Client: The target is an HTH marR-type domain-containing protein.

Target sequence: MYQPTVNRELFDALSLVNRKLRAVFDARVKERGLTLSRARALFALTRKDGLNQRELADELDIETPTLVRLLDGMEKQGFIERRVEASDRRAKQIHMTEFGCSVADEILRLADEIRAEVLQGIDAAELAVTQRVVRAIADNVQSLARE

Starting minibinder: SKKAVFELVARMRRLDLLQIISGEGVEDENALQQLLDIAKSDKTHDEIEEIVKEIGKELGVPELSEDRIEEFFVFFDLFRKFVKRYLRANQ

In silico complex, binder last:
């Protein structure tokens, strides 16, 4: 059903929620010396340790100059190390340090706590419907990006 | 329609970018247009960084921290790819 005013209001609300959640999470990750982007990079590395720069840039869907800037900051903070592959000196593998892993685990638990607080008091049936609708919207956006 | 989805998503992404620059949920229409213009362009990250610093000054942030610039480019890269794919598909 085409309803332009409702469509705009819906997307404005989604944007507002995202911005407010980002601000809350950003403030809390800052207490631990992180940005949202560095937290996302750590989480990607928890799933796939030993990625080279190209693979991590692809995983994060960012350009190489952006990744280099991000990694420089993370290495300075002691979250990661870059190691030259024995078989290919041009390919540096990116590994989380013990400290990086510890911080990643803490931030993951913090994210779960924030989500629980934000969703508190919302009817489960309405939340389930919302989740299905948001998933459908996300799938449509993903299809647009692939075309 | 594809255009309607594009315009709504593109607005959401630019509002996110302005929040990174200013630290607030700012809705400055001139800054939103500037972000779209540089996403359509072939400007380098160095050129874009200078424009972003100027946007920051206009929004009351006279000196952007390296952390904010880093965060901006992570989200901007995603936005630029989204914009350019849409433009190519709808030439």
């Amino acid at each position: 059903m085409y309803q332009p005013t409702v469509n705009r209001e819906l997307f404005d609300a989604l944007s507002l929620v995202n911005r407010k959640l980002r601000a809350v999470f950003d403030a809390r990750v800052k207490e631990r010396g992180l940005t949202l982007s560095r937290a996302r990079a750590l989480f990607a590395l928890t799933r796939k340790d030993g990625l080279n720069q190209r693979e991590l840039a692809d995983e994060l869907d960012i350009e190489t100059p952006t990744l280099v800037r991000l990694l420089d900051g993370m290495e300075k903070q002691g979250f990661i190390e870059r190691r030259v592959e024995a078989s290919d000196r041009r390919a540096k593998q990116i590994h989380m340090t013990e400290f990086g892993c510890s911080v990643a685990d803490e931030i993951l638990r913090l994210a779960d706590e924030i989500r629980a607080e934000v969703l508190q008091g919302i009817d489960a049936a309405e939340l389930a419907v919302t989740q299905r609708v948001v998933r459908a919207i996300a799938d449509n956006v993903q299809s647009l990006a692939r075309e | 329609s594809k255009k309607a989805v594009f315009e709504l998503v593109a607005r959401m992404r630019r509002l996110d970018l302005l929040q990174i620059i200013s630290g607030e949920g700012v809705e400055d229409e001139n800054a939103l247009q500037q972000l779209l213009d540089i996403a359509k362009s072939d400007k380098t990250h160095d050129e874009i960084e200078e424009i972003v610093k100027e946007i920051g000054k206009e929004l009351g942030v006279p000196e952007l921290s390296e952390d904010r610039i880093e965060e901006f480019f992570v989200f901007f890269d995603l936005f630029r790819k989204f914009v350019k794919r849409y433009l190519r598909a709808n030439q």

Consultant: All structures and binding changes here come from a computational model judging predicted interfaces, not from measurements.

Client: With the starting binder as the template, what does F75Y do?

Consultant: F75, in binder helix 4, only grazes the target's R22, S37 and R40. The design ranks about the same, so the template stays. The tyrosine rests against R22, but its added hydroxyl seems to bring little.

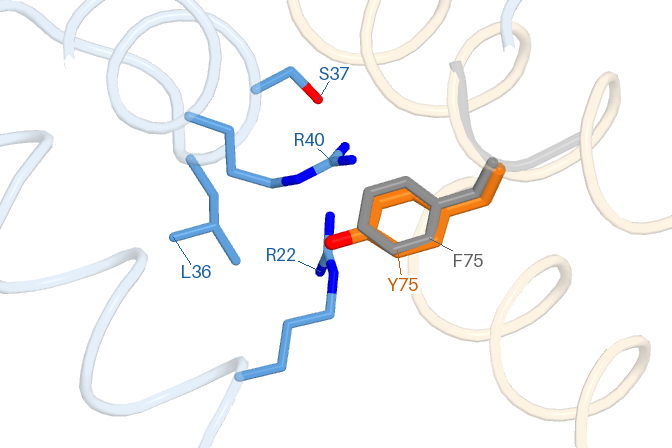
F75Y near target R22, S37 and R40, with the old side chain gray, the new one orange and target residues blue. The close-ups each come from a single predicted structure, whose polar contacts are dashed; a bond that most other predictions lack is treated as absent in the text.

Client: And F82M, further along that helix?

Consultant: F82 has no lasting contact with the target. The ranking hardly moves. Methionine makes none either, which probably explains the indifference.

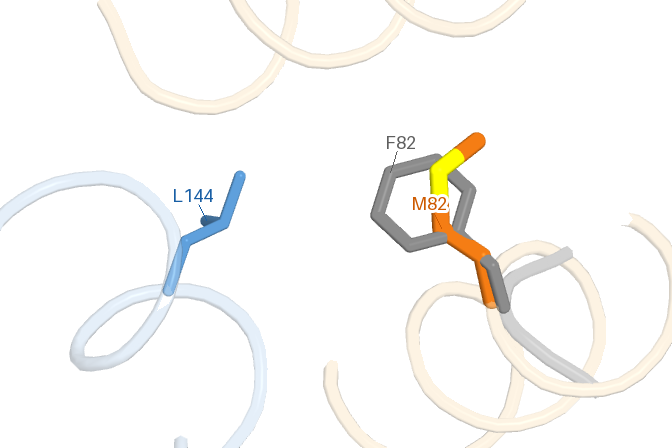
F82M beside target L144.

Client: What about M12F in helix 1?

Consultant: M12 lies against the target's F11, L14 and S15. The calculation has no preference. Phenylalanine keeps F11 and S15 but loses L14, while binder E71 picks up target T35. It looks like an even trade between hydrophobic side chains.

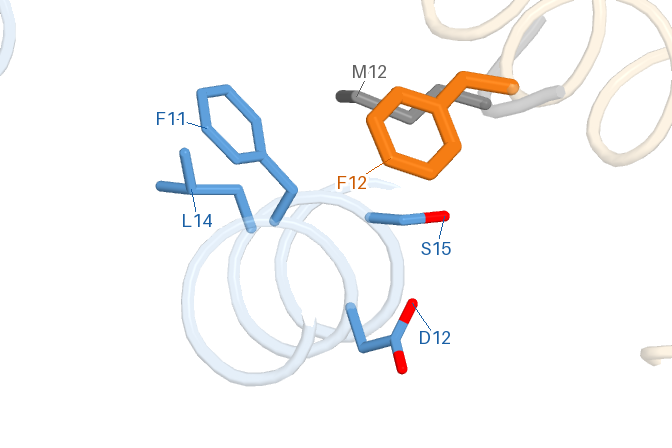
M12F with target F11, L14 and S15.

Client: How does E49Q fare?

Consultant: E49, in binder helix 3, forms a salt bridge with target R69. This design ranks level with the template, which stays. Glutamine hydrogen-bonds to the same arginine, suggesting that a neutral polar group of equal reach can stand in for the charge.

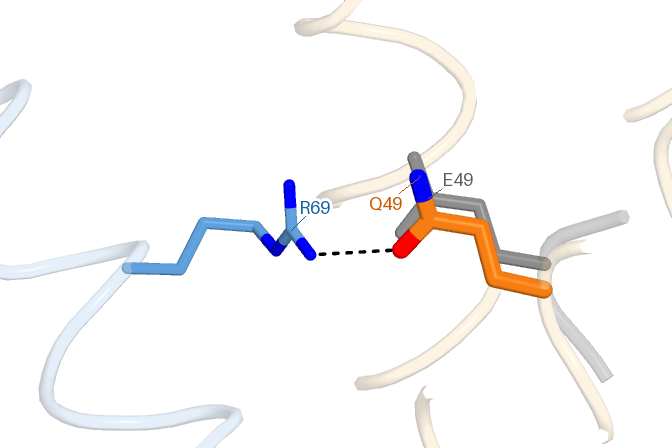
E49Q facing target R69.

Client: What happens with E71N?

Consultant: E71, in binder helix 4, sits against target L36 and S37, hydrogen-bonding to both backbones and to the serine side chain. It is also close to the negatively charged target D26. The design ranks higher and becomes the template.

Asparagine keeps the hydrogen bonds to S37, though not the L36 contacts. The likely benefit is that an amide can bond here without repelling D26. Elsewhere, binder E70 settles against target R38, and target E63 trades its contact with binder H45 for a salt bridge to binder K81.

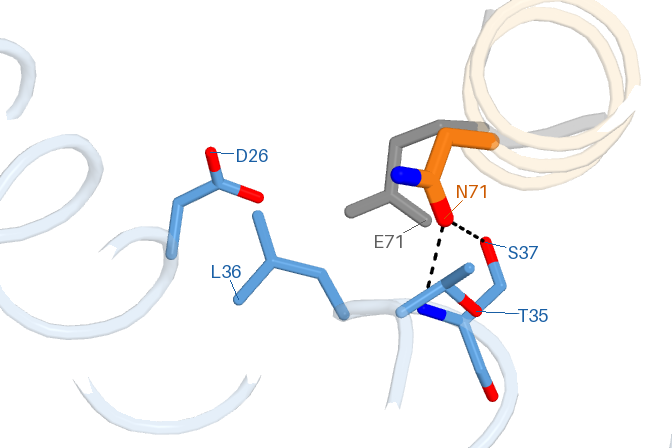
E71N among target D26, T35, L36 and S37.

Client: And D77N, also an acid changed to an amide?

Consultant: D77, in binder helix 4, nestles against target I62, E63 and T66, with hydrogen bonds to T66 and the E63 backbone. The calculation strongly disfavors the edit. It yields no reliable placement of the binder, so the new contacts are unknown. Plausibly, this site needs both carboxylate oxygens as hydrogen-bond acceptors, and asparagine replaces one with a donor.

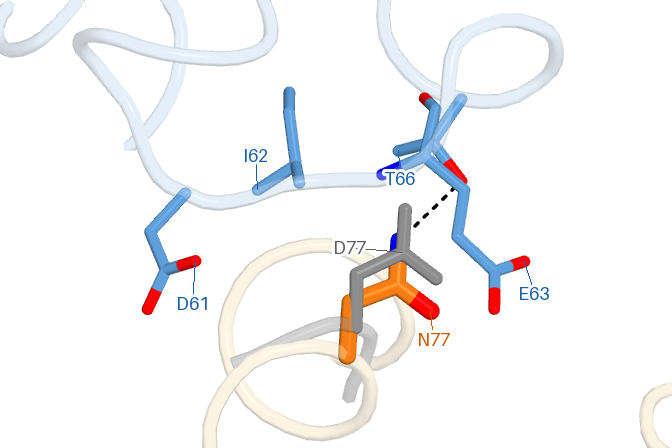
D77N with target D61, I62, E63 and T66.

Client: What does R88Y do?

Consultant: R88, near the end of binder helix 4, has no consistent partner on the target. The rank is essentially unchanged. Tyrosine finds no partner either, and binder F75 slips off target R40 at no apparent cost.

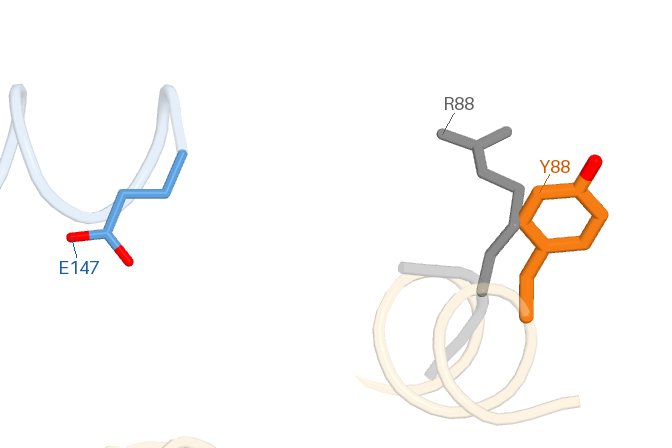
R88Y near target E147.

Client: And next door, A89L?

Consultant: Binder A89 just brushes target E147. The design ties with the template and is not kept. Leucine makes no stable contact, so its extra hydrophobic surface seems to go unused.

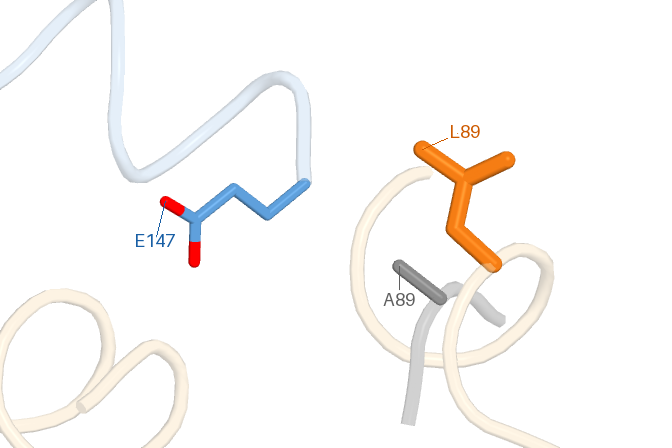
A89L near target E147.

Client: What about S1V?

Consultant: S1, in the loop that starts the binder, makes no sustained contact with the target. The design ranks lower. Valine makes none either, but binder H45 gains a hydrogen bond to target T66, while binder F75 loses target R40 and binder K81 loses its salt bridge to target E63. Contacts at the edited position don't explain the drop.

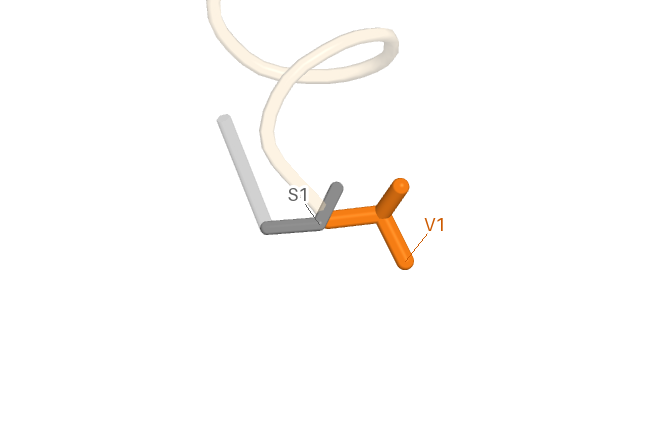
S1V, with no target residue close enough to draw.

Client: How does E66D compare?

Consultant: E66, in binder helix 4, makes a salt bridge with target R69. Neither version is favored, so glutamate stays. The shorter aspartate loses the bridge, and binder F75 leaves target R40. That bridge alone appears dispensable.

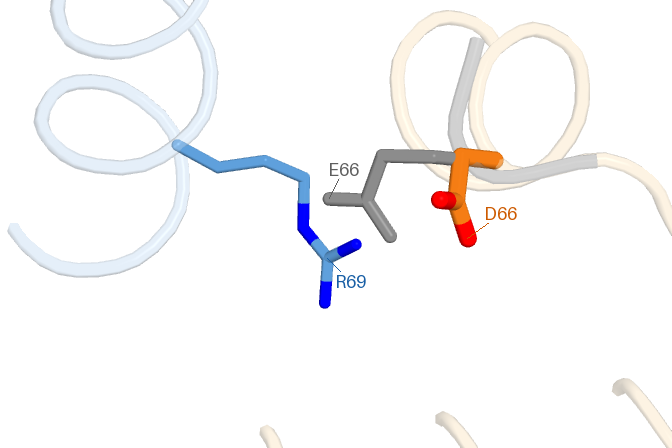
E66D beside target R69.

Client: And E66V, at the same position?

Consultant: This replaces the same glutamate, paired with target R69. The design ranks far lower. Valine has no regular target contact, and binder H45 loses its packing on target P65, binder D77 its packing on target T66, and binder K81 its bridge to target E63.

Losing the R69 bridge can't be the whole reason, since aspartate loses it too. Perhaps a nearby negative charge still helps, or the branched valine, a poor helix former, shifts helix 4.

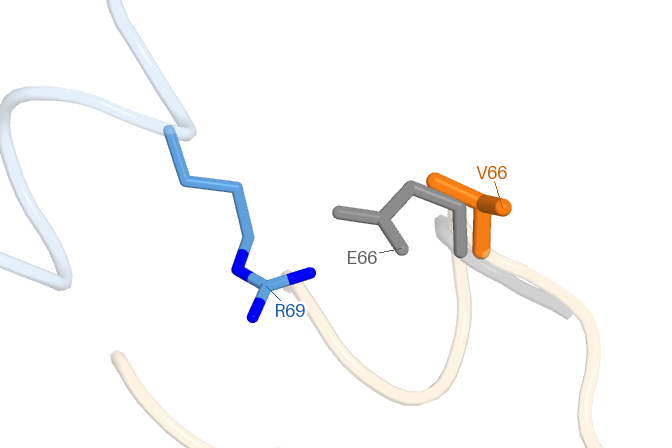
E66V beside target R69.

Client: What comes of H45R in helix 3?

Consultant: In the template, H45 leans on target P65. The edit is heavily disfavored by the calculation. The arginine lies against target R69, putting positive charges together. Binder E49 and E66 lose their salt bridges to R69, and binder E70 stops touching it. Repulsion probably disrupts this whole cluster.

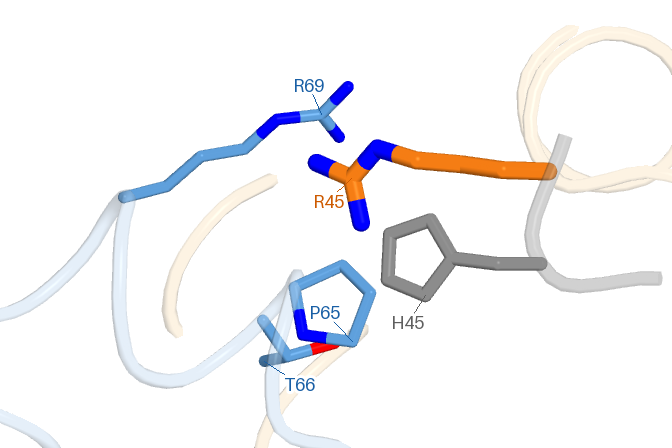
H45R with target P65, T66 and R69.

Client: What about E49D?

Consultant: Binder E49 holds its salt bridge to target R69. This design ranks lower than the template. Aspartate still makes the bridge, but binder F75 comes off target R40 and binder K81 loses its bridge to target E63. Since the equally long glutamine is tolerated in the starting binder, reach may matter more than charge: a shorter side chain could pull the binder out of position to meet R69.

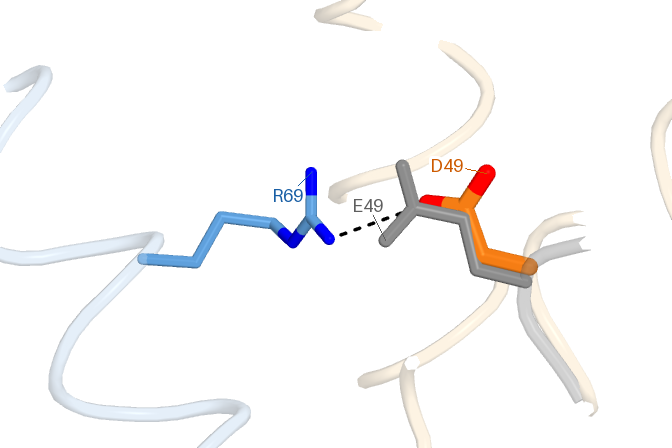
E49D facing target R69.

Client: And K2S?

Consultant: K2, at the start of binder helix 1, touches target L144. The ranking holds steady, and the edit is set aside. Serine gives up that contact, and binder F75 loses target R40, so neither seems to contribute much.

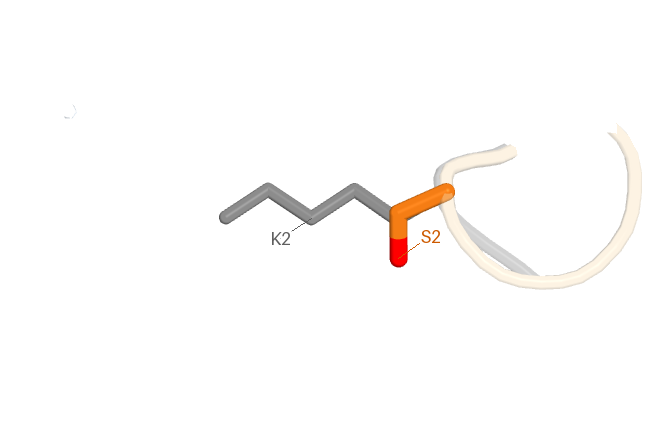
K2S, with the old binder laid onto the new pose and no target residue close enough to draw.

Client: How does M12F do now that the template carries E71N?

Consultant: Binder M12 still lies against target F11, L14 and S15. Again the calculation is indifferent. This time phenylalanine has no persistent target contact, and binder F75 parts from target R40. Packing at binder position 12 thus appears to count for little.

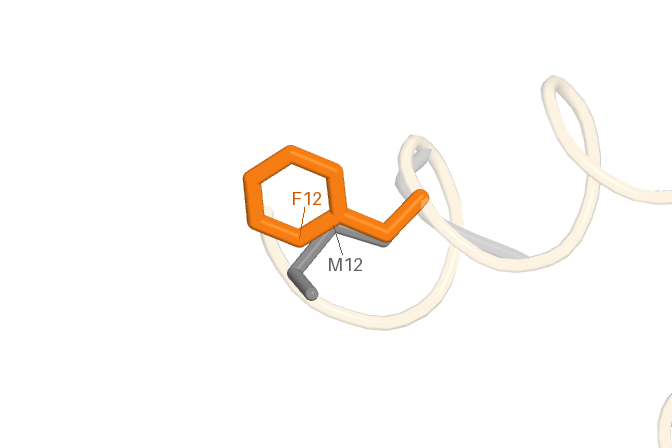
M12F, with the old binder laid onto the new pose and no target residue within drawing range.

Client: What does L78P do?

Consultant: L78, within binder helix 4, rests against target D61. The calculation favors this design, making it the template. Proline still touches D61, while binder D77 loses its packing on target T66, so the contacts don't account for the gain. Proline usually strains a helix, but a local bend or a smaller hydrophobic group might suit this acidic target loop.

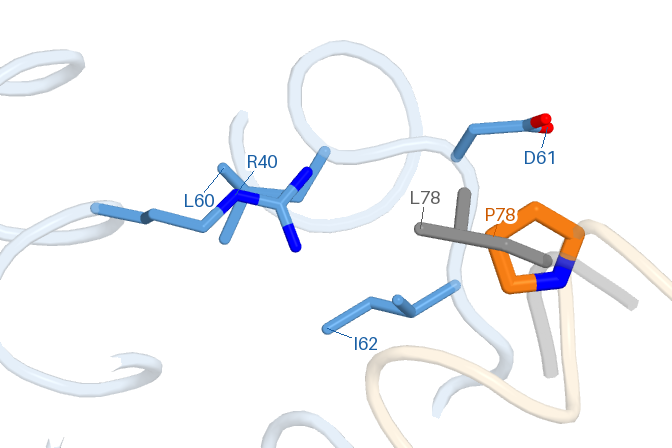
L78P among target R40, L60, D61 and I62.

Client: And G25D?

Consultant: G25, in a binder loop, only skims target R19. The design ranks higher, and the edit joins the template. Aspartate forms salt bridges with target R19 and K20, and this charge pairing is the likely reason.

Binder L15 also meets R19, and binder H45 meets target T66. Binder R11 is no longer close to the like-charged target R8, which may help, while binder K2 and M12 lose target L144 and F11, respectively.

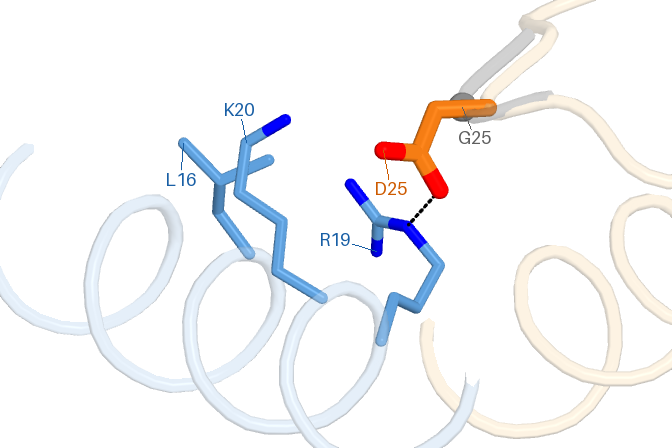
G25D with target L16, R19 and K20.

Client: Which design is best overall?

Consultant: The one carrying G25D+E71N+L78P. It ranks far higher than the start, and its interface is predicted with confidence.

Final sequence: SKKAVFELVARMRRLDLLQIISGEDVEDENALQQLLDIAKSDKTHDEIEEIVKEIGKELGVPELSEDRIENFFVFFDPFRKFVKRYLRANQ

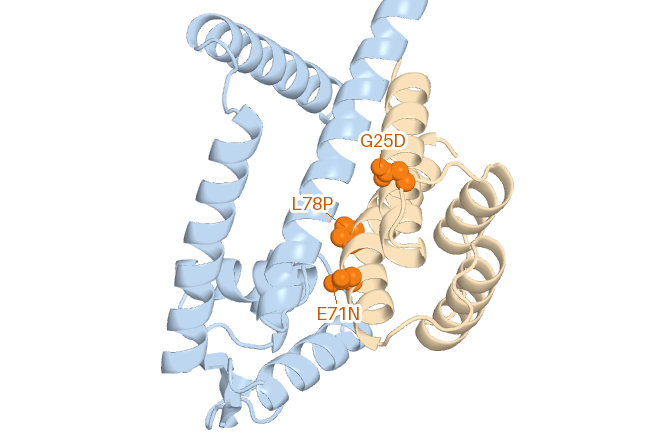
The whole final complex, with the target pale blue, the binder pale orange and side chains that differ from the start as orange spheres.

Client: So what does this target want from a binder?

Consultant: The predictions favor matching the target's charges patch by patch. Binder helix 4 carries much of the interface. There they prefer a neutral amide at 71, bonded to target S37, and aspartate at 77, bonded to target T66 and the E63 backbone. Proline is favored over leucine at 78, for unclear reasons. Binder E70 pairs with target R38, binder K81 with target D61 and E63, and binder F73 and V74 cover target T66, though no edit tests those positions.

Around target R69, the calculation prefers a long polar side chain at binder 49, an acid over valine at binder 66, and histidine over arginine at binder 45. It also favors an acid at binder 25 facing target R19 and K20, near the untested salt bridge from binder D16 to target R22.

The substitutions at binder 2, 12, 75, 82, 88 and 89 change predicted binding little, although valine at 1 is disfavored without any steady contact. The main things to avoid are an acid near target D26, a positive charge near target R69, a shortened side chain at binder 49, valine at binder 66 and loss of the carboxylate at binder 77.